The target is a DUF1033 domain-containing protein from Bacillales.

Target sequence: MYMYKIIYMKADYEPWWQFDGWEEYIVSTKQFDTEQQFQMALNHLLAQFRNKYEFEAHKNERFYAFWSEDECEFCEACDDDAQIYHGIIVLTPEAITR

Starting nanobody, numbered sequentially like the target: QVQLQESGGGSVQAGGSLTLSCAASGYIDNIYRMGWFRQAPGKENEGVAAIDWANNHTTYADSVKGRFTISRDNAKDTVYLRMNSLKPEDTAIYYCASFSLLTRPGELYEYWGQGTQVTVSS

Computed backbone of the complex, before any changes:
């Protein structure tokens, strides 16, 4: 069963866009056997990110984005700087059944 | 408060083109991102294109790259989605969305248009 997952991604867009191809930007995926292990890991990760980044937004308790304005990368395709977002995607049995 | 008004949806045959418009009004000074999402029947909402409000950086879903162009008219606070080479798979309700920050560190506010139907027949 599952399938509590925490996906960390890093991209020039927030995770809730779910642009086709977003899986390319996954940095890590962690999987948990129990809700307790998952909740402890998620709470710890969110606390770390809240301490590290200037901004946070979340959507549907499923997507979190963290960023700081000084973290940008040059985007050659757009010939300009792009804001970098640290995205967290949460997958739980309850969220998936919708 | 931000209000978004969409226009430009409709029906077209495969290979055709449409341009969607989204006019933003109200308290728009704190918008940092706008873009388009779409929802096809039986599918989750997915991003189509986004534009950064400060520097006009654009991002696209892989499935629309090279066919769709998001752009902004600074004079009218309007965002456009020009859709070329349309495919039946592009059929969906398209939603304009904006994202604002009011304080730092701050609450993020999202605003959505009413949605406009795009139908591409084969």
């Amino acid at each position: 069963m599952y399938m509590y997952k925490i996906i960390y991604m890093k991209a020039d867009y927030e995770p809730w866009w779910q642009f086709d191809g977003w899986e390319e930007y996954i940095v890590s995926t962690k999987q948990f056997d129990t809700e307790q292990q998952f909740q402890m890991a998620l709470n710890h990760l969110l606390a770390q990110f809240r301490n590290k980044y200037e901004f946070e937004a979340h959507k549907n308790e499923r997507f979190y984005a963290f960023w700081s304005e000084d973290e940008c990368e040059f985007c050659e395709a757009c010939d300009d700087d792009a804001q970098i977002y640290h995205g967290i995607i949460v997958l739980t049995p309850e969220a998936i059944t919708r | 408060q931000v209000q978004l008004q969409e226009s430009g949806g409709g029906s077209v045959q495969a290979g055709g083109s449409l341009t969607l418009s989204c006019a933003a009004s109200g308290y728009i000074d704190n918008i940092y991102r706008m873009g388009w999402f779409r929802q096809a029947p039986g599918k989750e909402n997915e991003g189509v294109a986004a534009i950064d409000w400060a520097n006009n950086h654009t991002t696209y879903a892989d499935s629309v790259k090279g066919r769709f162009t998001i752009s902004r008219d600074n004079a009218k606070d309007t965002v456009y989605l020009r859709m070329n080479s349309l495919k039946p798979e592009d059929t969906a309700i398209y939603y304009c969305a904006s994202f604002s920050l009011l304080t730092r560190p701050g609450e993020l506010y999202e605003y959505w248009g009413q949605g406009t139907q795009v139908t591409v027949s084969s």

All structures and effects described here come from comparing computed models of the complex, not from measurement.

When R33G+P105G is introduced into the starting design, predicted binding declines. In the binder's CDR1, R33 forms a salt bridge with the target's E14 that glycine cannot replace. In CDR3, G105 only grazes the target's E56 and H58, where proline had no steady contact. The lost charge pair or a floppier loop could be responsible, and the start remains the baseline.

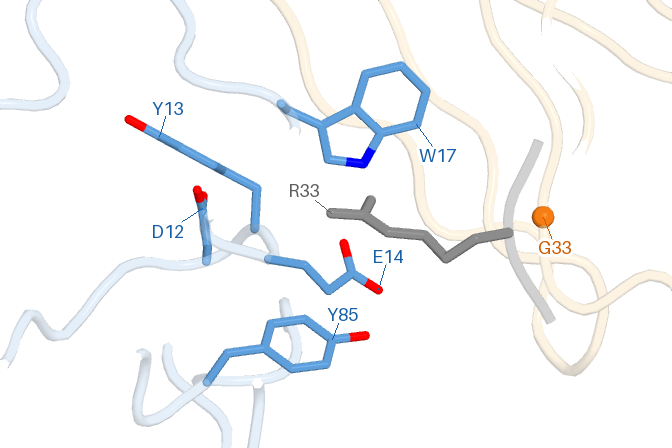
R33G near the target's E14, W17 and Y85, with the old side chain gray, the new one orange and target residues blue. Only one of the repeated predictions is pictured each time, with dashes for its possible hydrogen bonds; only those that persist from model to model count as bonds in the text.

The predicted effect of G35N+T59V on binding is strongly negative. Both new side chains, in CDR1 and CDR2, pack against the target's W17, but that residue loses its backbone hydrogen bond with the binder's G47 and its packing with the binder's F99. Crowding around the tryptophan is a plausible cause.

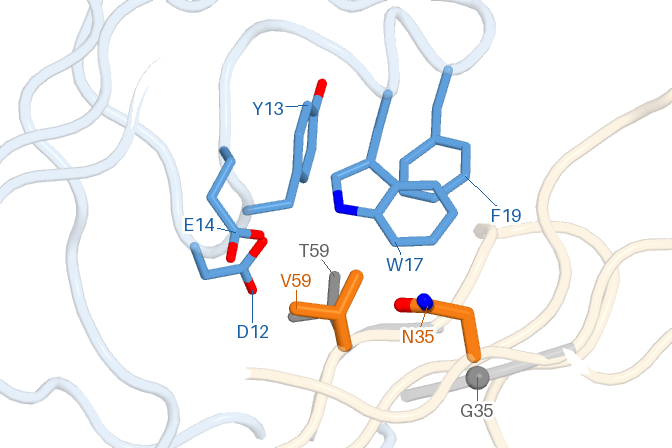
G35N+T59V with the target's Y13, W17 and F19, the old binder laid onto the new pose.

Y32W+F99R is a large predicted setback, leaving no reliable model of the complex. In the baseline, the binder's Y32 hydrogen-bonds to the target's E14 and rests on W67, while F99 in CDR3 lies against the target's W16 and W17. A bulkier ring may not fit the first site, and a charge may suit the second poorly.

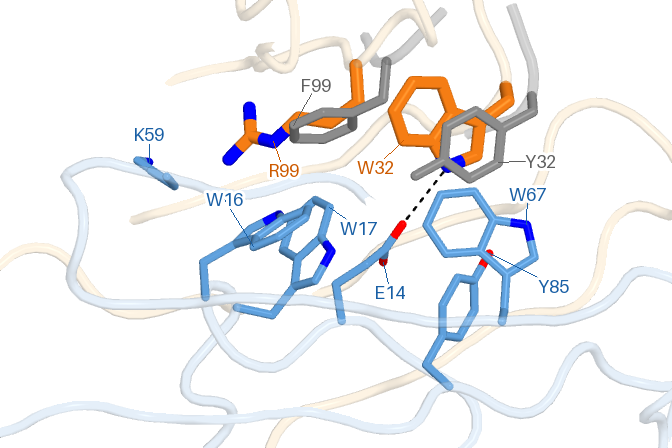
Y32W+F99R with the target's E14, W16, W17 and W67.

The next step, P105R, yields an improved binder in the prediction. Where proline made no lasting contact, arginine forms a salt bridge with the target's E56, hydrogen-bonds to the backbone of its R50 and Y53, and packs along R50, E54 and E56. The binder's neighboring R104 gains a salt bridge with the target's E54 and a backbone bond with E56. A long, positive side chain appears well matched to this acidic edge, and P105R joins the baseline.

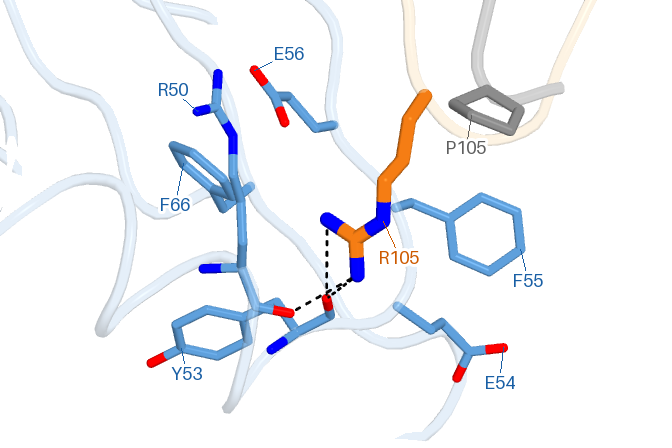
P105R with the target's R50, Y53, E54 and E56, the old binder laid onto the new pose.

According to the model, R33Y+G106E likely weakens binding sharply, and no dependable pose emerges. Tyrosine removes the charge that paired with the target's E14. The binder's G106 makes backbone hydrogen bonds with the target's E56 and H58, and a glutamate there could both distort the loop and repel E56.

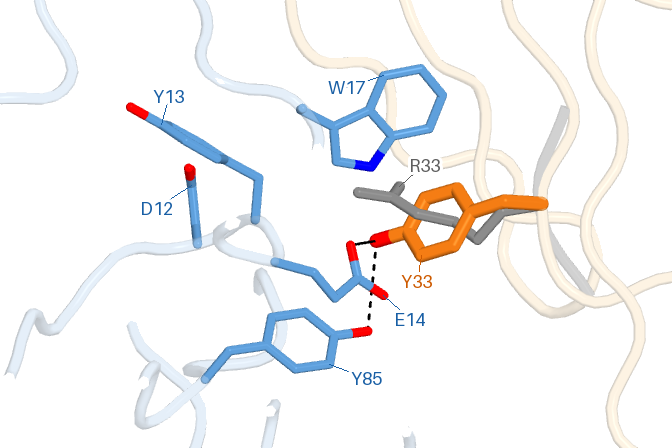
R33Y with the target's E14, W17 and Y85.

Relative to the baseline, R104L+L108E is predicted to bind far worse, again without a trustworthy pose. Leucine cannot keep the salt bridge from the binder's R104 to the target's E54. Glutamate puts a charge where the binder's L108 packs against the target's W16 and K59. Either change could unsettle CDR3.

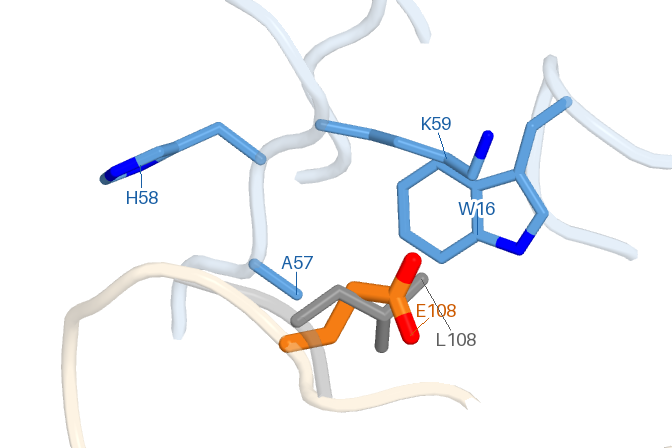
L108E with the target's W16, H58 and K59.

With E107T+L108H, modelled binding declines. The binder's T107 gains hydrogen bonding to the target's H58, and H108 keeps leucine's contacts, but the binder's Y32 loses its hold on the target's E14. The local contacts do not explain the drop, though a polar ring may suit the target's W16 less well than leucine.

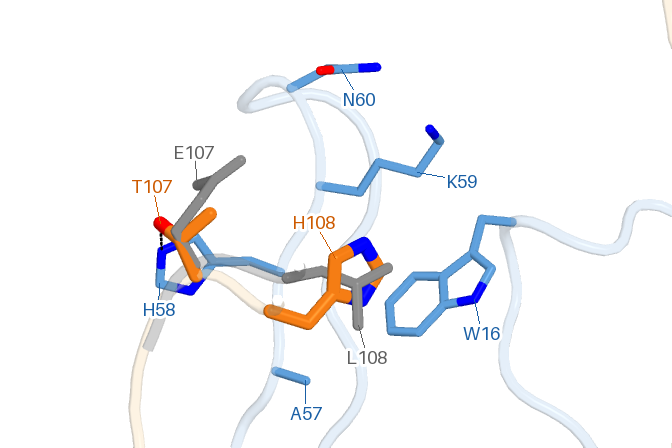
E107T+L108H with the target's W16, H58 and K59.

The computed effect of H57Y+T58P on binding is positive. In CDR2, tyrosine retains histidine's packing on the target's C78 and A82, extends it to C75 and D12, and hydrogen-bonds to D12. The binder's P58 only brushes the target's C78, where threonine had no steady contact. The longer ring is the more visible contributor, though proline may shape the loop. Both are carried forward.

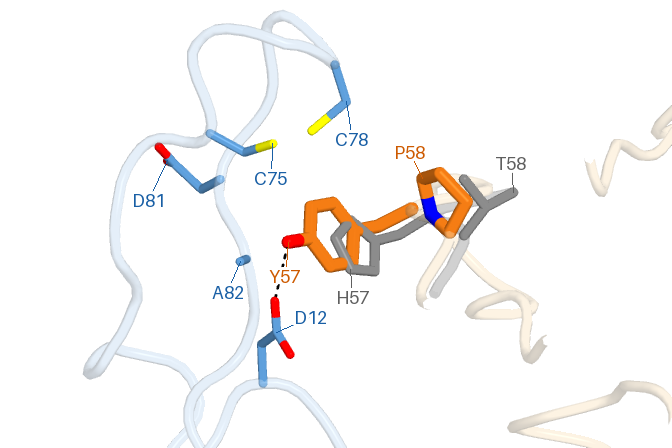
H57Y+T58P with the target's D12, C75, C78 and A82.

R33V+F99K amounts to a major setback in the prediction. Valine trades the salt bridge with the target's E14 for packing on W17. Lysine still reaches the target's W16 and W17, but brings a positive charge close to its K59. Repulsion there may compound the loss of the aromatic ring.

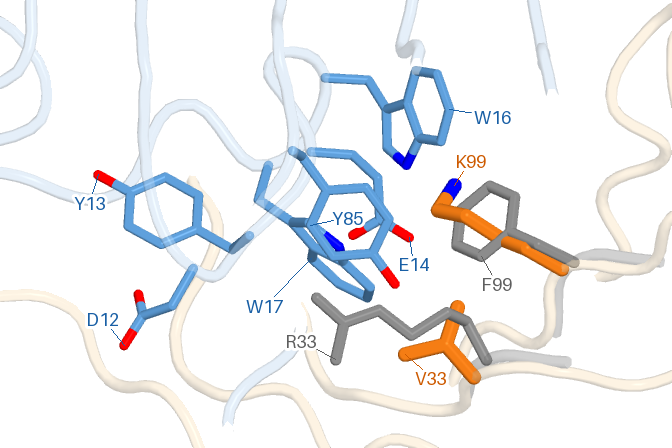
R33V+F99K with the target's E14, W16 and W17.

The R33S+D52R variant is predicted to be a better binder. Serine gives up the salt bridge and only lightly touches the target's E14 and W17. In CDR2, arginine comes just within reach of the target's D81, Q83 and Y85, where aspartate only skimmed Y85. The binder's Y32 shifts its hydrogen bond from the target's E14 to Y85. These contacts explain little, although reversing a charge near acidic D81 may help. Both substitutions enter the baseline, so the E14 salt bridge is dispensable in this setting.

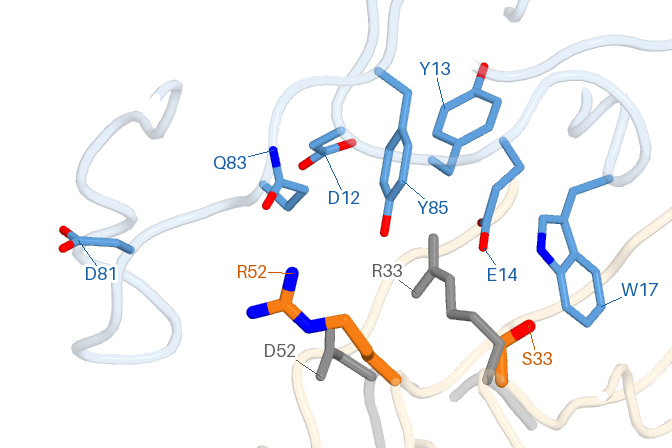
R33S+D52R with the target's E14, W17, D81, Q83 and Y85.

The model suggests that F99L diminishes binding. Leucine still packs on the target's W16 and W17 but no longer reaches K59, and renewed contacts from the binder's Y32 and E110 do not make up the difference. Since this substitution stands alone, it suggests that the site prefers a broad aromatic face to a smaller hydrophobic group.

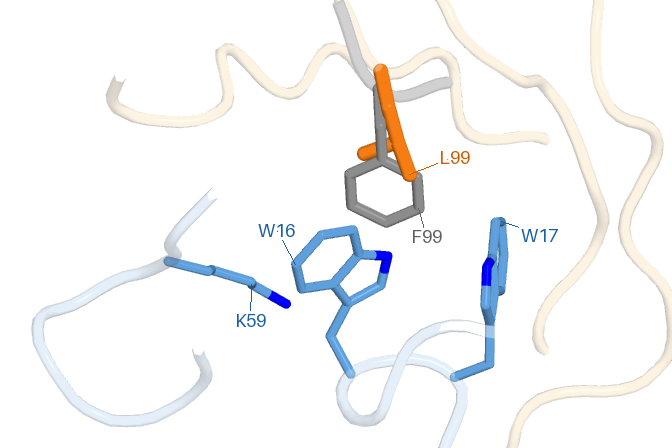
F99L with the target's W16, W17 and K59.

Compared with the baseline, G35I+R52G is expected to bind much worse, and the model finds no convincing pose. Isoleucine adds branched bulk where the binder's G35 lies just beside the target's W17. Glycine at 52 removes the light contacts with the target's D81, Q83 and Y85. Their effects cannot be separated.

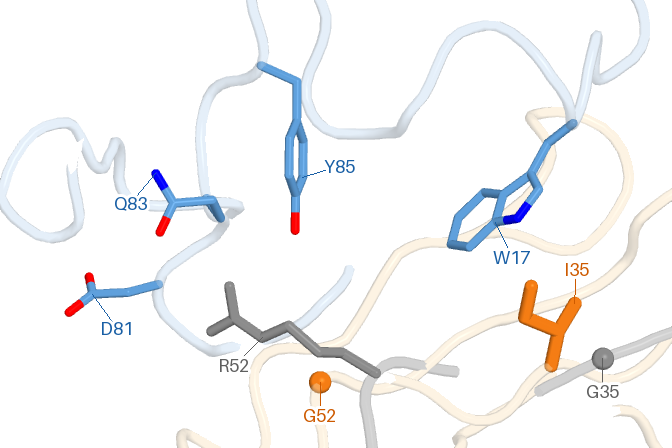
G35I+R52G with the target's W17, D81, Q83 and Y85.

When Y32L+P58V is introduced, predicted binding holds steady. Leucine keeps the packing on the target's W67 but loses Y85, and neither residue at binder position 58 makes steady contact. The binder's S33 gains a hydrogen bond to the target's E14, while its R104 loses the salt bridge with E54. These shifts may cancel, and the baseline is unchanged.

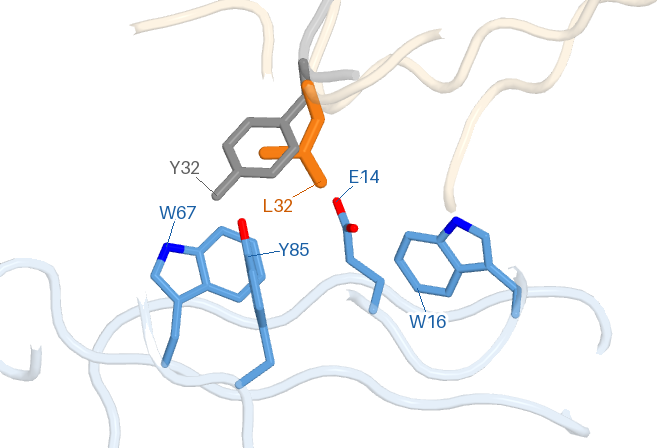
Y32L with the target's E14, W16, W67 and Y85.

The modelled effect of G35F+R52G is severely negative. The binder adopts a different pose, with F35 against the target's M40, A41 and H44, and G52 faintly touching H44 and Q48. These contacts belong to another surface, which suggests that the original site cannot accommodate the pair.

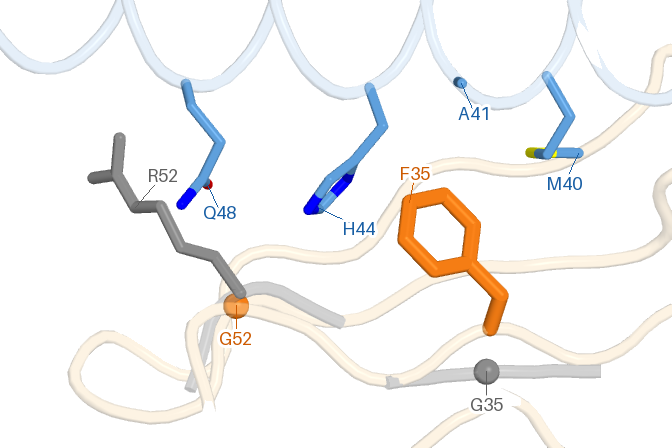
G35F+R52G with the target's M40, A41, H44 and Q48, the old binder laid onto the new pose.

N55T+E107K is a neutral change in the prediction and is not kept. Threonine drops asparagine's marginal contacts with the target's D80 and D81. Lysine touches the target's H58 more lightly than glutamate did, while the binder's G106 gains a hydrogen bond to H58. Neither side chain seems critical, even with the charge reversed at 107.

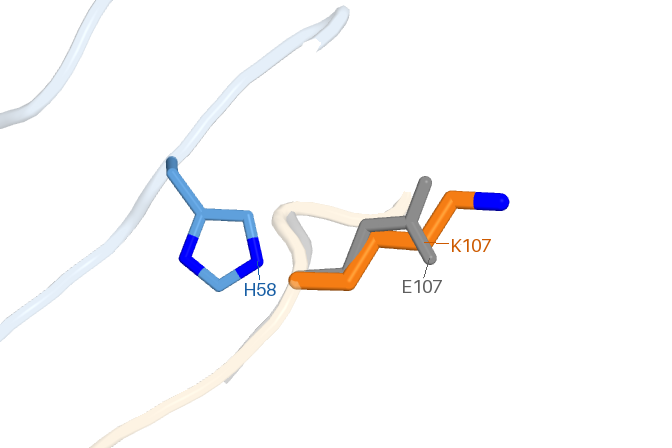
E107K with the target's H58.

The Y32L+L108I variant comes out as an improved binder in the model. L32 gives up the target's Y85 and packs on E14, W16 and W67. I108 preserves leucine's contacts and adds packing on the target's H58. The binder's S33 now hydrogen-bonds to the target's E14 and W17, although its G47 loses the backbone bond to W17. Y32L was neutral alongside P58V, which hints at a role for isoleucine without isolating it. Both substitutions are adopted.

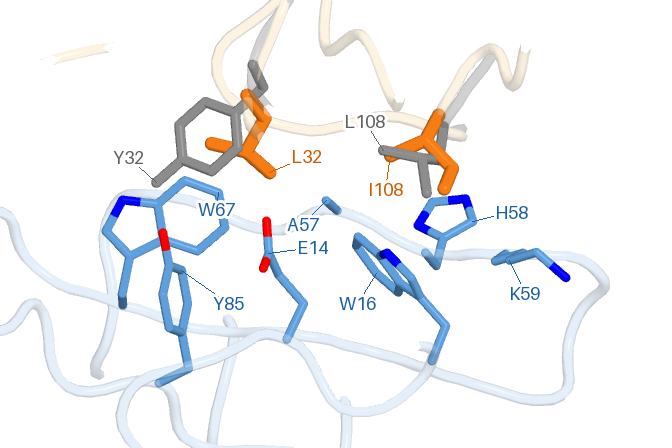
Y32L+L108I with the target's E14, W16, H58, K59 and W67.

By the model's account, G35S+R105M likely reduces binding greatly. Methionine still lies along the target's R50, E54 and E56, but loses arginine's salt bridge and its hydrogen bonds to the target backbone. Serine presses on the target's W17, while the binder's L32 and S33 lose contacts with E14. Lost polar anchoring and crowding at W17 may both contribute.

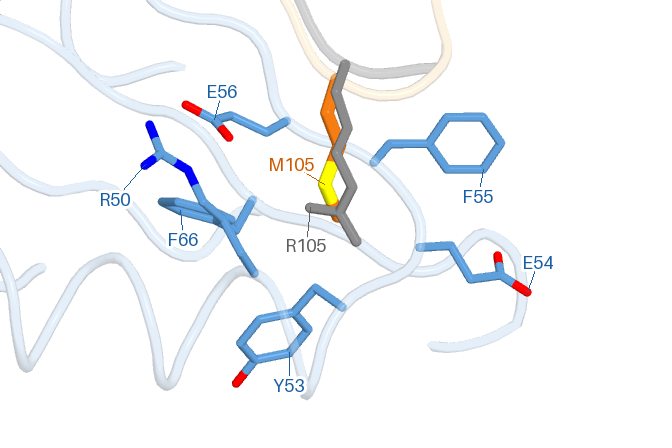
R105M with the target's R50, Y53, E54 and E56.

The best design carries Y32L+R33S+D52R+H57Y+T58P+P105R+L108I. It has a confidently modelled interface and is predicted to bind far better than the start.

Final sequence: QVQLQESGGGSVQAGGSLTLSCAASGYIDNILSMGWFRQAPGKENEGVAAIRWANNYPTYADSVKGRFTISRDNAKDTVYLRMNSLKPEDTAIYYCASFSLLTRRGEIYEYWGQGTQVTVSS

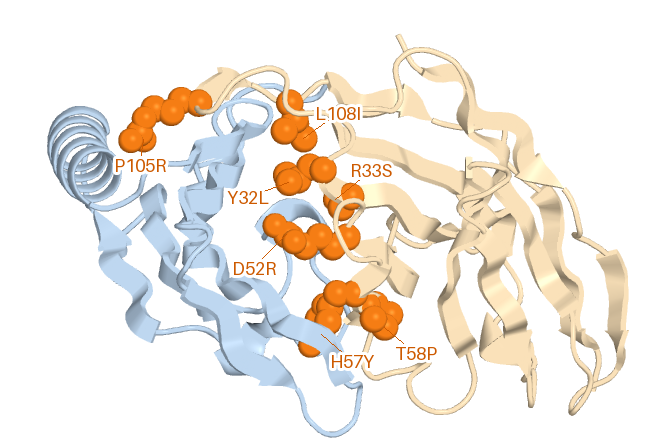
The final complex, with the target pale blue, the binder pale orange and side chains that differ from the start as orange spheres.

The predictions favor a binder that surrounds the target's W16, W17 and W67 with well-fitting nonpolar side chains: phenylalanine at binder position 99, isoleucine at 108 and leucine at 32, supported by F37, A50 and L101. They also favor keeping glycine at 35, since every variant with a side chain there fared far worse, though always alongside a second substitution.

Along the target's E54 to H58 strand, they favor arginines at binder positions 104 and 105 for the acidic side chains, with G106 and I108 pairing to the backbone. In CDR2, they favor tyrosine at 57 against the target's D12, C75 and C78, and arginine at 52 near its Q83 and Y85, paired with a small polar serine at 33 in CDR1. Binder positions 55, 58 and 107 appear more tolerant. The changes to avoid, by these predictions, are added bulk at 35, a charged or smaller residue at 99, a charged or polar one at 108, and loss of either CDR3 arginine.